# Minibinder mutations against a bacterial aminoglycoside N(3)-acetyltransferase

Target, aminoglycoside N(3)-acetyltransferase: MKVAKSDIIEGLRKIGVKSGDILLLHGSLKSLGQVEGGADMLIDALLETLGADGTLMMPSFQSGSEFYLLDRGCCFDIRNTPSGCGIITETFRKRPGVLRSLNPTHCTAACGPLAEKILEGHERCKLSVGFGSPYHKLMEMNGKILLLGVTHGSNTSLHFVENVNGAPTICRKEYLPVVIDANGVEITVPTFPHMPGLPRNYLKVEPLLMEAGAQVNAEIGMADAKLIQAGPMASIIGGEIRKNPLFLIEPFIFPE

Starting minibinder: MTERERRKEFFRKLIAVLEEVKEKLKKIQEESGDDDSPSSPVLRKIIIILSIIIYILYFLLER

Computed backbone of the complex, before any changes:
């Protein structure tokens, strides 16, 4: 099925993306159908829908668990390190006017009038998706999360909700990874990584968010899309984690 | 290199391989776009088992 720019813009408006929004995208280009113009057309559609006052965000980090990346001593160069988060995100970070945050494991890309404010200070975050991160600011600034042809399994922002509500997801060892900034300057970003291997079930959030009116589902092109209100999500799911710190973690038998 | 150091390096390498396999399986699950697919429940179980193995190896590595 061929999918034109106008089809995407119409779908974005119908699901509730508004001019001026702060929008974090997690997307599968293939899920949309036969997209004329590829990832660039999708990005154009998003930017047109958001307008000059809107801000678009995407993940822009390497694949692999944070523990694995840090234990290997991986370095992240915001100019040159490709995004491991799919073709949409790799295309986005290369576009003029797109900024990347200074974090070695959870780099975030953004474009728009609030991009600098959202990305600022990521080099000072000991928890890469915790307080002060772009994910925290997304919550504070009434941002929205669009899951385009993907599930909550791709919803990185739920790590923030875990981090600040007592889920036991963080390693006790601090690492000293390096990010290289736009001028080639090395910055050490002391980081406590997420534990590897904790089996998560983020799909549990969807019924709660839909029942509360914090998530709306619709089709965009051929894709199933989910639009989530980030602040309400953090509040609702944070409450569940405070009751049960393992709320998003699959039960299993711990080794002795 | 001591025997203990060899064991820890082996655990690190195994975690790395298993994490790569897990990430590939997660991408396959996401690209299917289907929460109710018969293959989705089986694939989800395999991913959980890999996660548990990775966590056990991490626990042993950090002892």
């Amino acid at each position: 099925m061929k999918v034109a720019k106008s089809d995407i813009i119409e779908g974005l408006r119908k699901i509730g993306v508004k001019s001026g929004d702060i929008l974090l995208l997690h997307g599968s280009l293939k899920s949309l159908g036969q997209v004329e113009g590829g990832a660039d057309m999708l990005i154009d559609a998003l930017l047109e829908t958001l307008g000059a006052d809107g801000t678009l965000m995407m993940p822009s980090f390497q694949s692999g668990s944070e523990f694995y990346l840090l234990d290997r001593g991986c370095c992240f160069d915001i100019r040159n390190t490709p995004s491991g988060c799919g073709i949409i995100t790799e295309t986005f970070r290369k576009r003029p006017g797109v900024l990347r945050s200074l974090n070695p494991t959870h780099c975030t890309a953004a474009c728009g009038p609030l991009a600098e404010k959202i990305l600022e200070g990521h080099e000072r975050c000991k928890l890469s998706v915790g307080f002060g991160s772009p994910y925290h600011k997304l919550m504070e600034m009434n941002g929205k999360i669009l899951l385009l042809g993907v599930t909550h399994g791709s919803n990185t922002s739920l790590h923030f909700v875990e981090n600040v509500n007592g889920a036991p997801t963080i390693c006790r060892k601090e690492y000293l990874p390096v990010v290289i900034d736009a001028n080639g300057v090395e910055i050490t970003v002391p980081t406590f990584p997420h534990m590897p291997g904790l089996p998560r079930n983020y799909l549990k959030v969807e019924p709660l968010l839909m029942e509360a009116g914090a998530q709306v589902n619709a089709e965009i092109g051929m894709a199933d899309a989910k639009l989530i209100q980030a602040g309400p999500m953090a509040s609702i799911i944070g409450g569940e984690i405070r009751k049960n710190p393992l709320f998003l973690i699959e039960p299993f038998i711990f080794p002795e | 290199m001591t025997e203990r150091e060899r064991r820890k390096e082996f655990f690190r390498k195994l975690i790395a391989v298993l994490e790569e396999v897990k990430e590939k399986l997660k991408k396959i699950q996401e690209e299917s776009g289907d929460d109710d697919s018969p293959s989705s429940p089986v694939l989800r179980k395999i991913i959980i088992i890999l996660s548990i193995i990775i966590y056990i190896l991490y626990f042993l590595l950090e002892r």

All structures and binding outcomes below were predicted by computation, and none was measured in an experiment.

## K27->V and E62->I

The first variant combined K27->V in the binder's first helix with E62->I in its second, and it ranked about level with the starting design. Neither position held a steady contact with the target, whether charged or hydrophobic. The modelled pose shifted, but the new side chains found no surface to cover. The starting design remained the parent sequence.

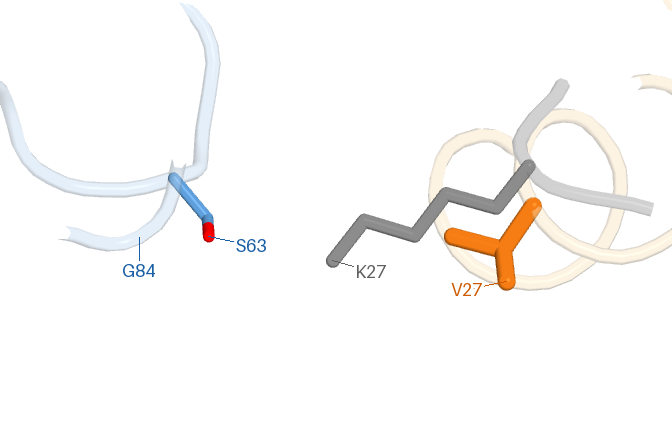
K27->V near target S63 and G84, with the old side chain in gray, the new one in orange and target residues in blue. Dashes in these pictures mark polar contacts in a single prediction; a bond that most other predictions lack is treated as absent in the text.

## E30->M

The predicted effect of E30->M, in the first helix, was positive. The glutamate had made no lasting contact with the target, while the methionine just reached G86 in a target loop. Glycine leaves the backbone exposed, and a flexible, uncharged side chain can plausibly lie against it more easily than a carboxylate that must stay hydrated. So light a contact may not be the whole explanation. M30 was carried forward.

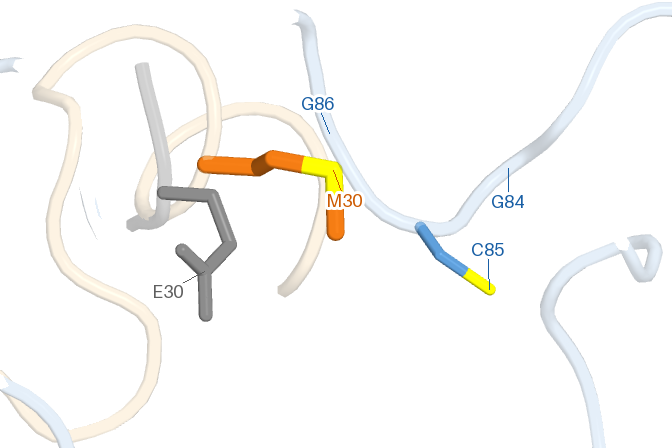
E30->M beside target G84, C85 and G86, with the old binder superimposed on the new pose.

## E20->P and E23->I

With E20->P and E23->I, both in the first helix, the design ranked better than the parent sequence. Binder E20 had rested against target Y68 and hydrogen-bonded to it, and the proline kept only the packing. Binder E23 had lain over target S63 and G64, with a hydrogen bond to the G64 backbone. The isoleucine gave up that bond, still covered both residues and also reached Y68.

Nonpolar cover for the tyrosine ring may have been worth more than the lost hydrogen bonds. Proline usually strains a helix, though, and its own contribution could not be separated from that of the isoleucine. Both mutations joined the parent sequence.

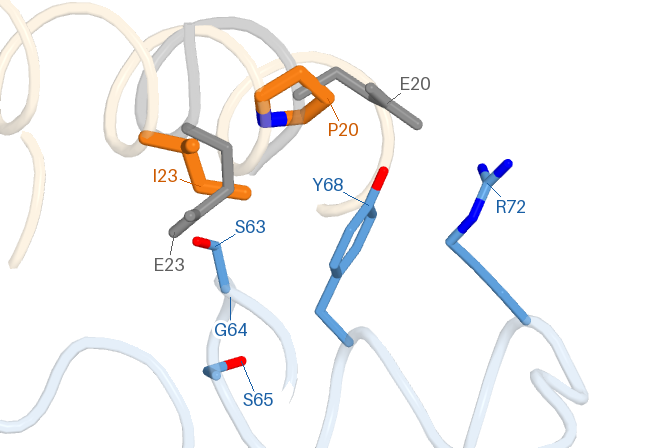
E20->P and E23->I with target S63, G64, S65, Y68 and R72.

## S51->Q

S51->Q, in the second helix, left the ranking essentially unchanged. Serine and glutamine both sat against target G197, so the longer side chain gained no new partner. Elsewhere, binder F59 lost its contact with target P255. There was no sign that extra polar length helped here, and S51 stayed.

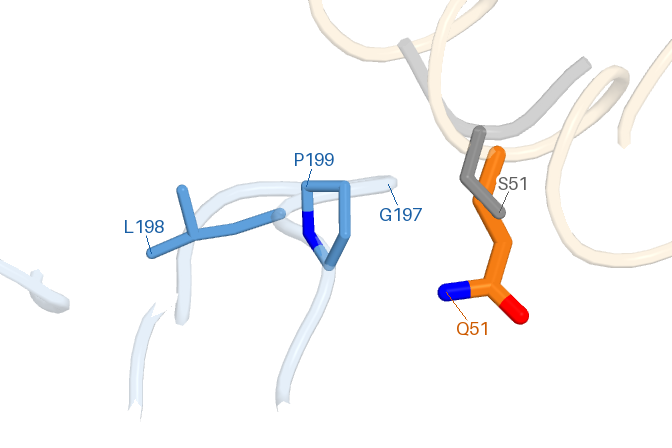
S51->Q next to target G197, L198 and P199.

## E19->V and D36->Y

Pairing E19->V in the first helix with D36->Y in the binder's loop had a strongly negative predicted effect. The variant could not be placed reliably on the target, so only the old contacts were informative. Binder E19 had hydrogen-bonded to target S65 and leaned on Y68, while binder D36 had lain against target T151 and hydrogen-bonded to it.

Valine cannot make a side-chain hydrogen bond, and tyrosine needs far more room than aspartate. Either change could have been responsible, and both were discarded.

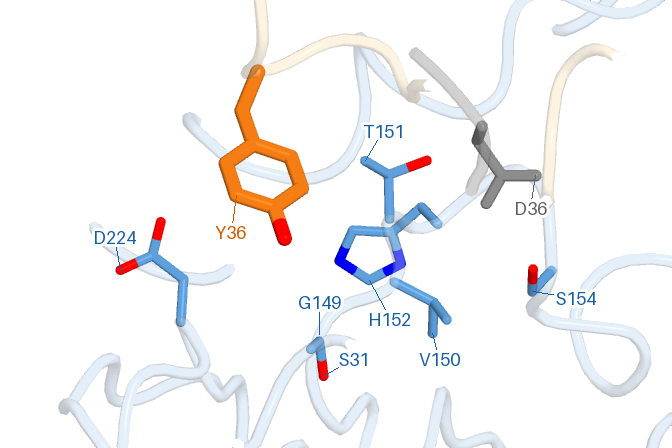
D36->Y near target G149, V150, T151 and H152, with the variant overlaid on the earlier design's pose.

## I15->S and L61->M

The variant carrying I15->S and L61->M ranked far worse, with no dependable binding pose. In the parent sequence, I15 from the first helix and L61 from the second both touched target F67. Serine would remove much of the hydrophobic surface offered to that ring, and methionine would make the other contact more flexible. The serine looked the likelier culprit on chemical grounds, but it was not tested alone. Neither mutation was kept.

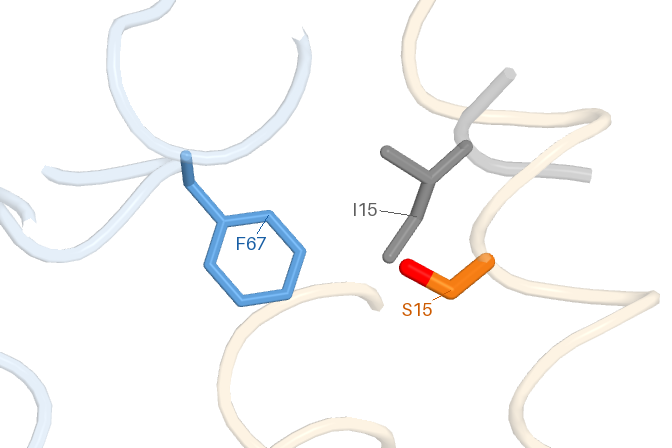
I15->S beside target F67.

## R12->E and Y55->F

For R12->E in the first helix with Y55->F in the second, the predicted effect was strongly negative, and the binder's position on the target became uncertain. Binder R12 had formed a salt bridge with target D71. Binder Y55 had nestled among target M195, G197, L198, F252 and F254.

Glutamate at position 12 would put like charges face to face, whereas phenylalanine at 55 removes only a hydroxyl. That made the charge reversal the natural suspect, although this pair alone could not establish it. The parent sequence was retained.

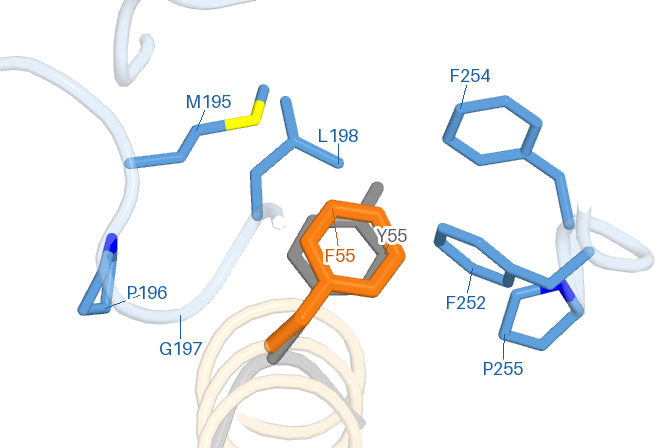
Y55->F among target M195, G197, L198, F252 and F254, with the variant placed on the earlier design's pose.

## G33->Q and D36->Q

Two loop mutations, G33->Q and D36->Q, together had a neutral predicted effect. Binder G33 had grazed target K30, and D36 had held its hydrogen bond to target T151, but neither glutamine settled against the target. In the second helix, binder I56 gained a contact with target F254 while F59 lost the one with P255.

The bond to T151 therefore seemed dispensable. This shifted suspicion for the earlier E19->V and D36->Y result toward the loss of E19, although a bulky tyrosine at 36 could still have been harmful. The glutamines were not adopted.

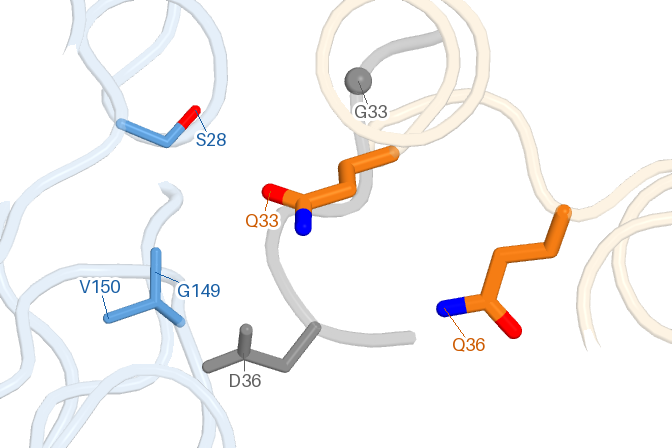
G33->Q and D36->Q near target S28, G149 and V150, with the old binder superimposed on the new pose.

## A16->Q and K22->L

The ranking hardly moved with A16->Q and K22->L in the first helix. Binder A16 had only brushed target Y68, whereas the glutamine lay against it and hydrogen-bonded to target D71. Binder R12 also gained a hydrogen bond to the D71 backbone. At position 22, leucine lost the lysine's faint contact with target G197.

The added bonds brought no net predicted benefit, perhaps because polar groups must give up bonds to water to form them. The parent sequence stayed as it was.

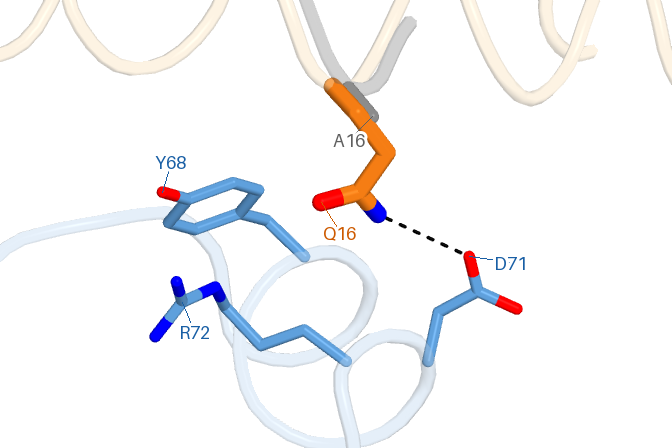
A16->Q with target Y68, D71 and R72.

## I48->Y and L61->Y

Introducing I48->Y and L61->Y into the second helix gave a variant that ranked better. Binder I48 had had no steady partner, but the tyrosine reached far enough to lie against target E250. At position 61, tyrosine kept the leucine's contact with target F67, now as one aromatic ring against another. Binder I52 and Y55 both picked up target P199, while Y55 let go of F254.

The larger side chains may have extended the interface and seated the helix more snugly along the target's 195–199 loop. Neither was tested separately, and both were carried forward.

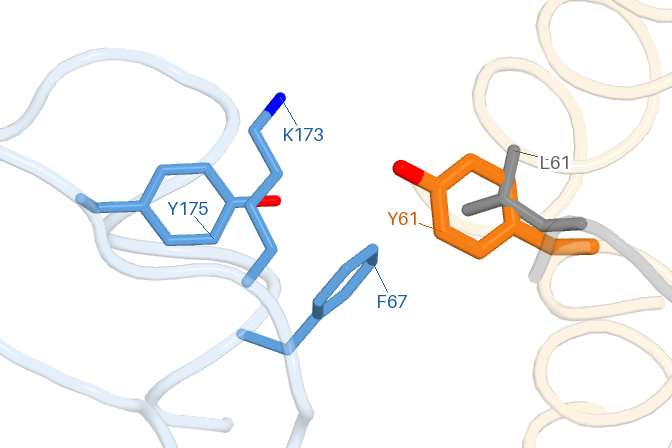
L61->Y beside target F67, K173 and Y175.

## Y55->F

On its own, Y55->F made no appreciable difference to the ranking. The binder's tyrosine had covered target G197, L198 and P199, and phenylalanine kept these while adding M195 and F252. Binder E19 also gained a hydrogen bond to the backbone of target S65.

The ring appeared to do the work at position 55, with little need for the hydroxyl. Although the parent sequence had changed in between, this pointed to R12->E as the cause of the large drop when the two were combined. Y55 was retained.

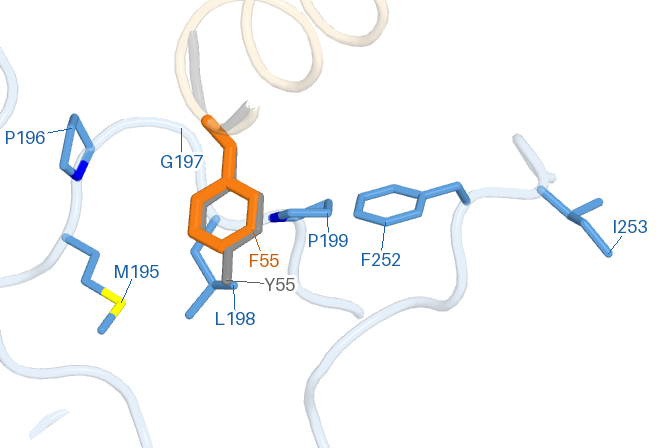
Y55->F against target M195, G197, L198, P199 and F252.

## A16->L and E19->D

A16->L with E19->D, both in the first helix, had a negative predicted effect. Leucine made fuller contact with target Y68 than alanine had. Aspartate kept the glutamate's contacts with target S65 and Y68 and added a hydrogen bond to the S65 backbone. Nearby, binder I15 gained target P196 and binder K27 bonded to target S63, but binder I23 lost both S63 and Y68.

One possible reading is that the shorter acid reached S65 only by shifting the helix, at the expense of I23. The leucine could also have contributed, and both mutations were dropped.

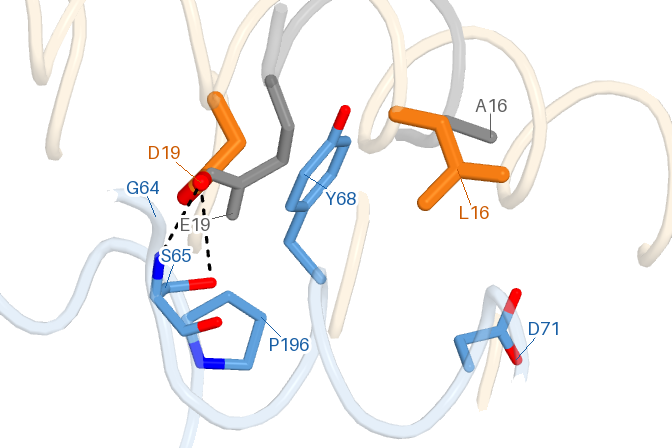
A16->L and E19->D with target G64, S65, Y68 and D71.

## R12->Y and F59->M

Next came R12->Y and F59->M, which together ranked worse than the parent sequence. Tyrosine at binder position 12 still touched target D71 and also reached F67, but it could not form the arginine's salt bridge. Position 59, in the second helix, had no steady target contact before or after. Binder Y48 gained contacts with target I253 and P255, including a hydrogen bond to the I253 backbone.

As with R12->E, losing the positive charge opposite D71 was a plausible cause, though an indirect effect of F59->M could not be excluded. Neither mutation was kept.

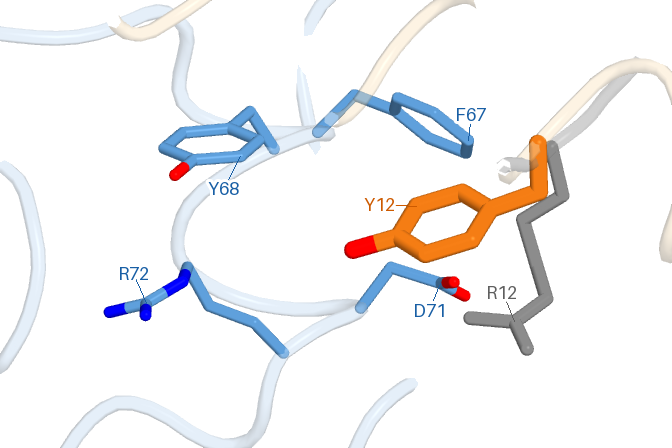
R12->Y near target F67, Y68, D71 and R72.

## A16->L and Y55->F

When A16->L was paired with Y55->F, the predicted effect was negligible. Leucine again turned the alanine's light touch on target Y68 into a fuller contact. Phenylalanine held the tyrosine's partners, target G197, L198 and P199, and extended to M195, I253 and F254.

Since Y55->F alone had been neutral, leucine at 16 seemed harmless too, leaving E19->D as the likelier cause of the earlier decline. The parent sequence was unchanged.

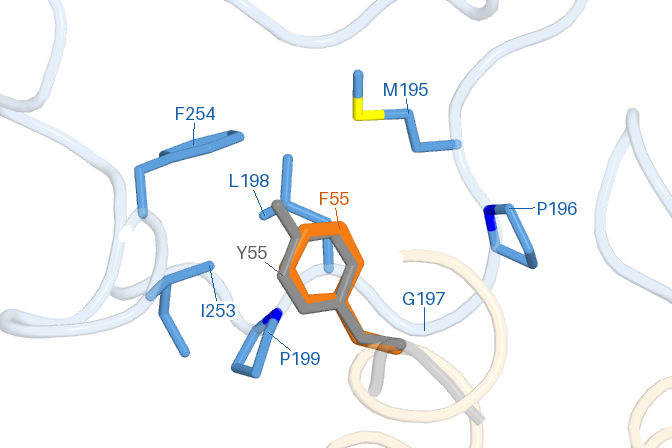
Y55->F with target M195, G197, L198, P199, I253 and F254.

## K22->R and I23->M

The first-helix mutations K22->R and I23->M ranked far worse. Arginine kept the lysine's marginal contact with target G197 and just reached S65, while methionine touched the same target residues as isoleucine, namely S63, G64 and Y68. These nearly identical contacts did not explain the drop, and the blame could not be assigned to either mutation. Both were rejected.

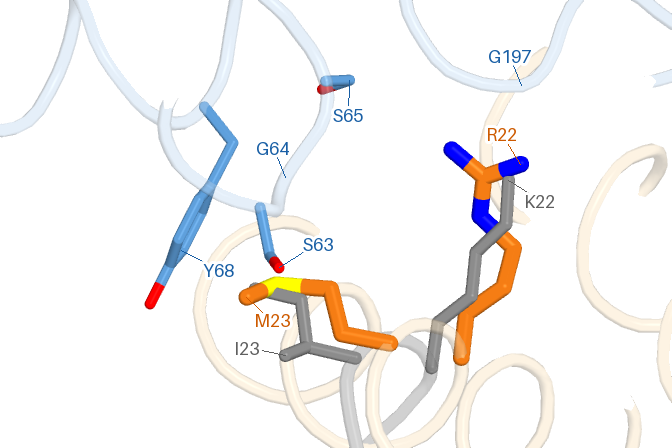
K22->R and I23->M near target S63, G64, S65, Y68 and G197.

## The best design and what this target wants

The best design carried E20->P, E23->I, E30->M, I48->Y and L61->Y. It ranked far better than the starting design, and its interface was predicted with confidence.

Final minibinder: MTERERRKEFFRKLIAVLEPVKIKLKKIQMESGDDDSPSSPVLRKIIYILSIIIYILYFLYER

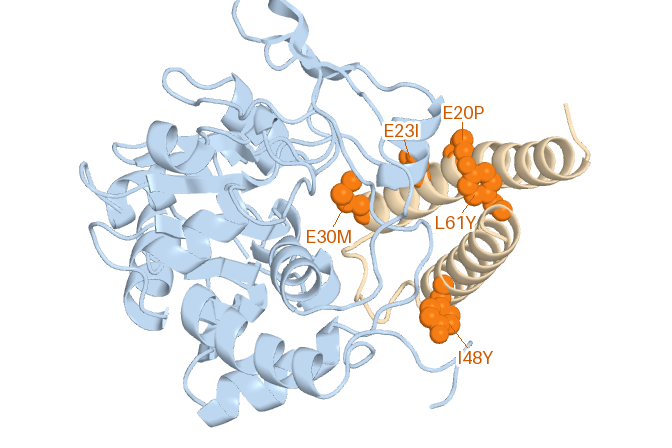
The whole final complex, with the target in pale blue, the binder in pale orange and the side chains that differ from the start as orange spheres.

The predictions favored nonpolar cover for the target's aromatic pair, with binder I15 and Y61 on F67 and binder P20 and I23 on Y68. Beside that patch, they favored arginine at binder position 12 opposite target D71 and glutamate at 19 for target S65. These preferences were inferred from paired mutations.

Along the target's 195–199 loop, the modelled interface rested on binder S51, I52, I54, Y55 and Y58, with Y58 also reaching target F67 and C171. Position 55 accepted either tyrosine or phenylalanine, while I52, I54 and Y58 were never varied. At the edges, the predictions favored methionine at 30 against target G86, and the best design placed tyrosine at 48 against target E250.

The changes to avoid, going by the predictions, were removing or reversing the charge at binder position 12, shortening or replacing E19, putting a small polar residue at 15, and combining K22->R with I23->M. Larger side chains at 16 and 51, or glutamines in the binder's loop, were tolerated but offered no predicted gain.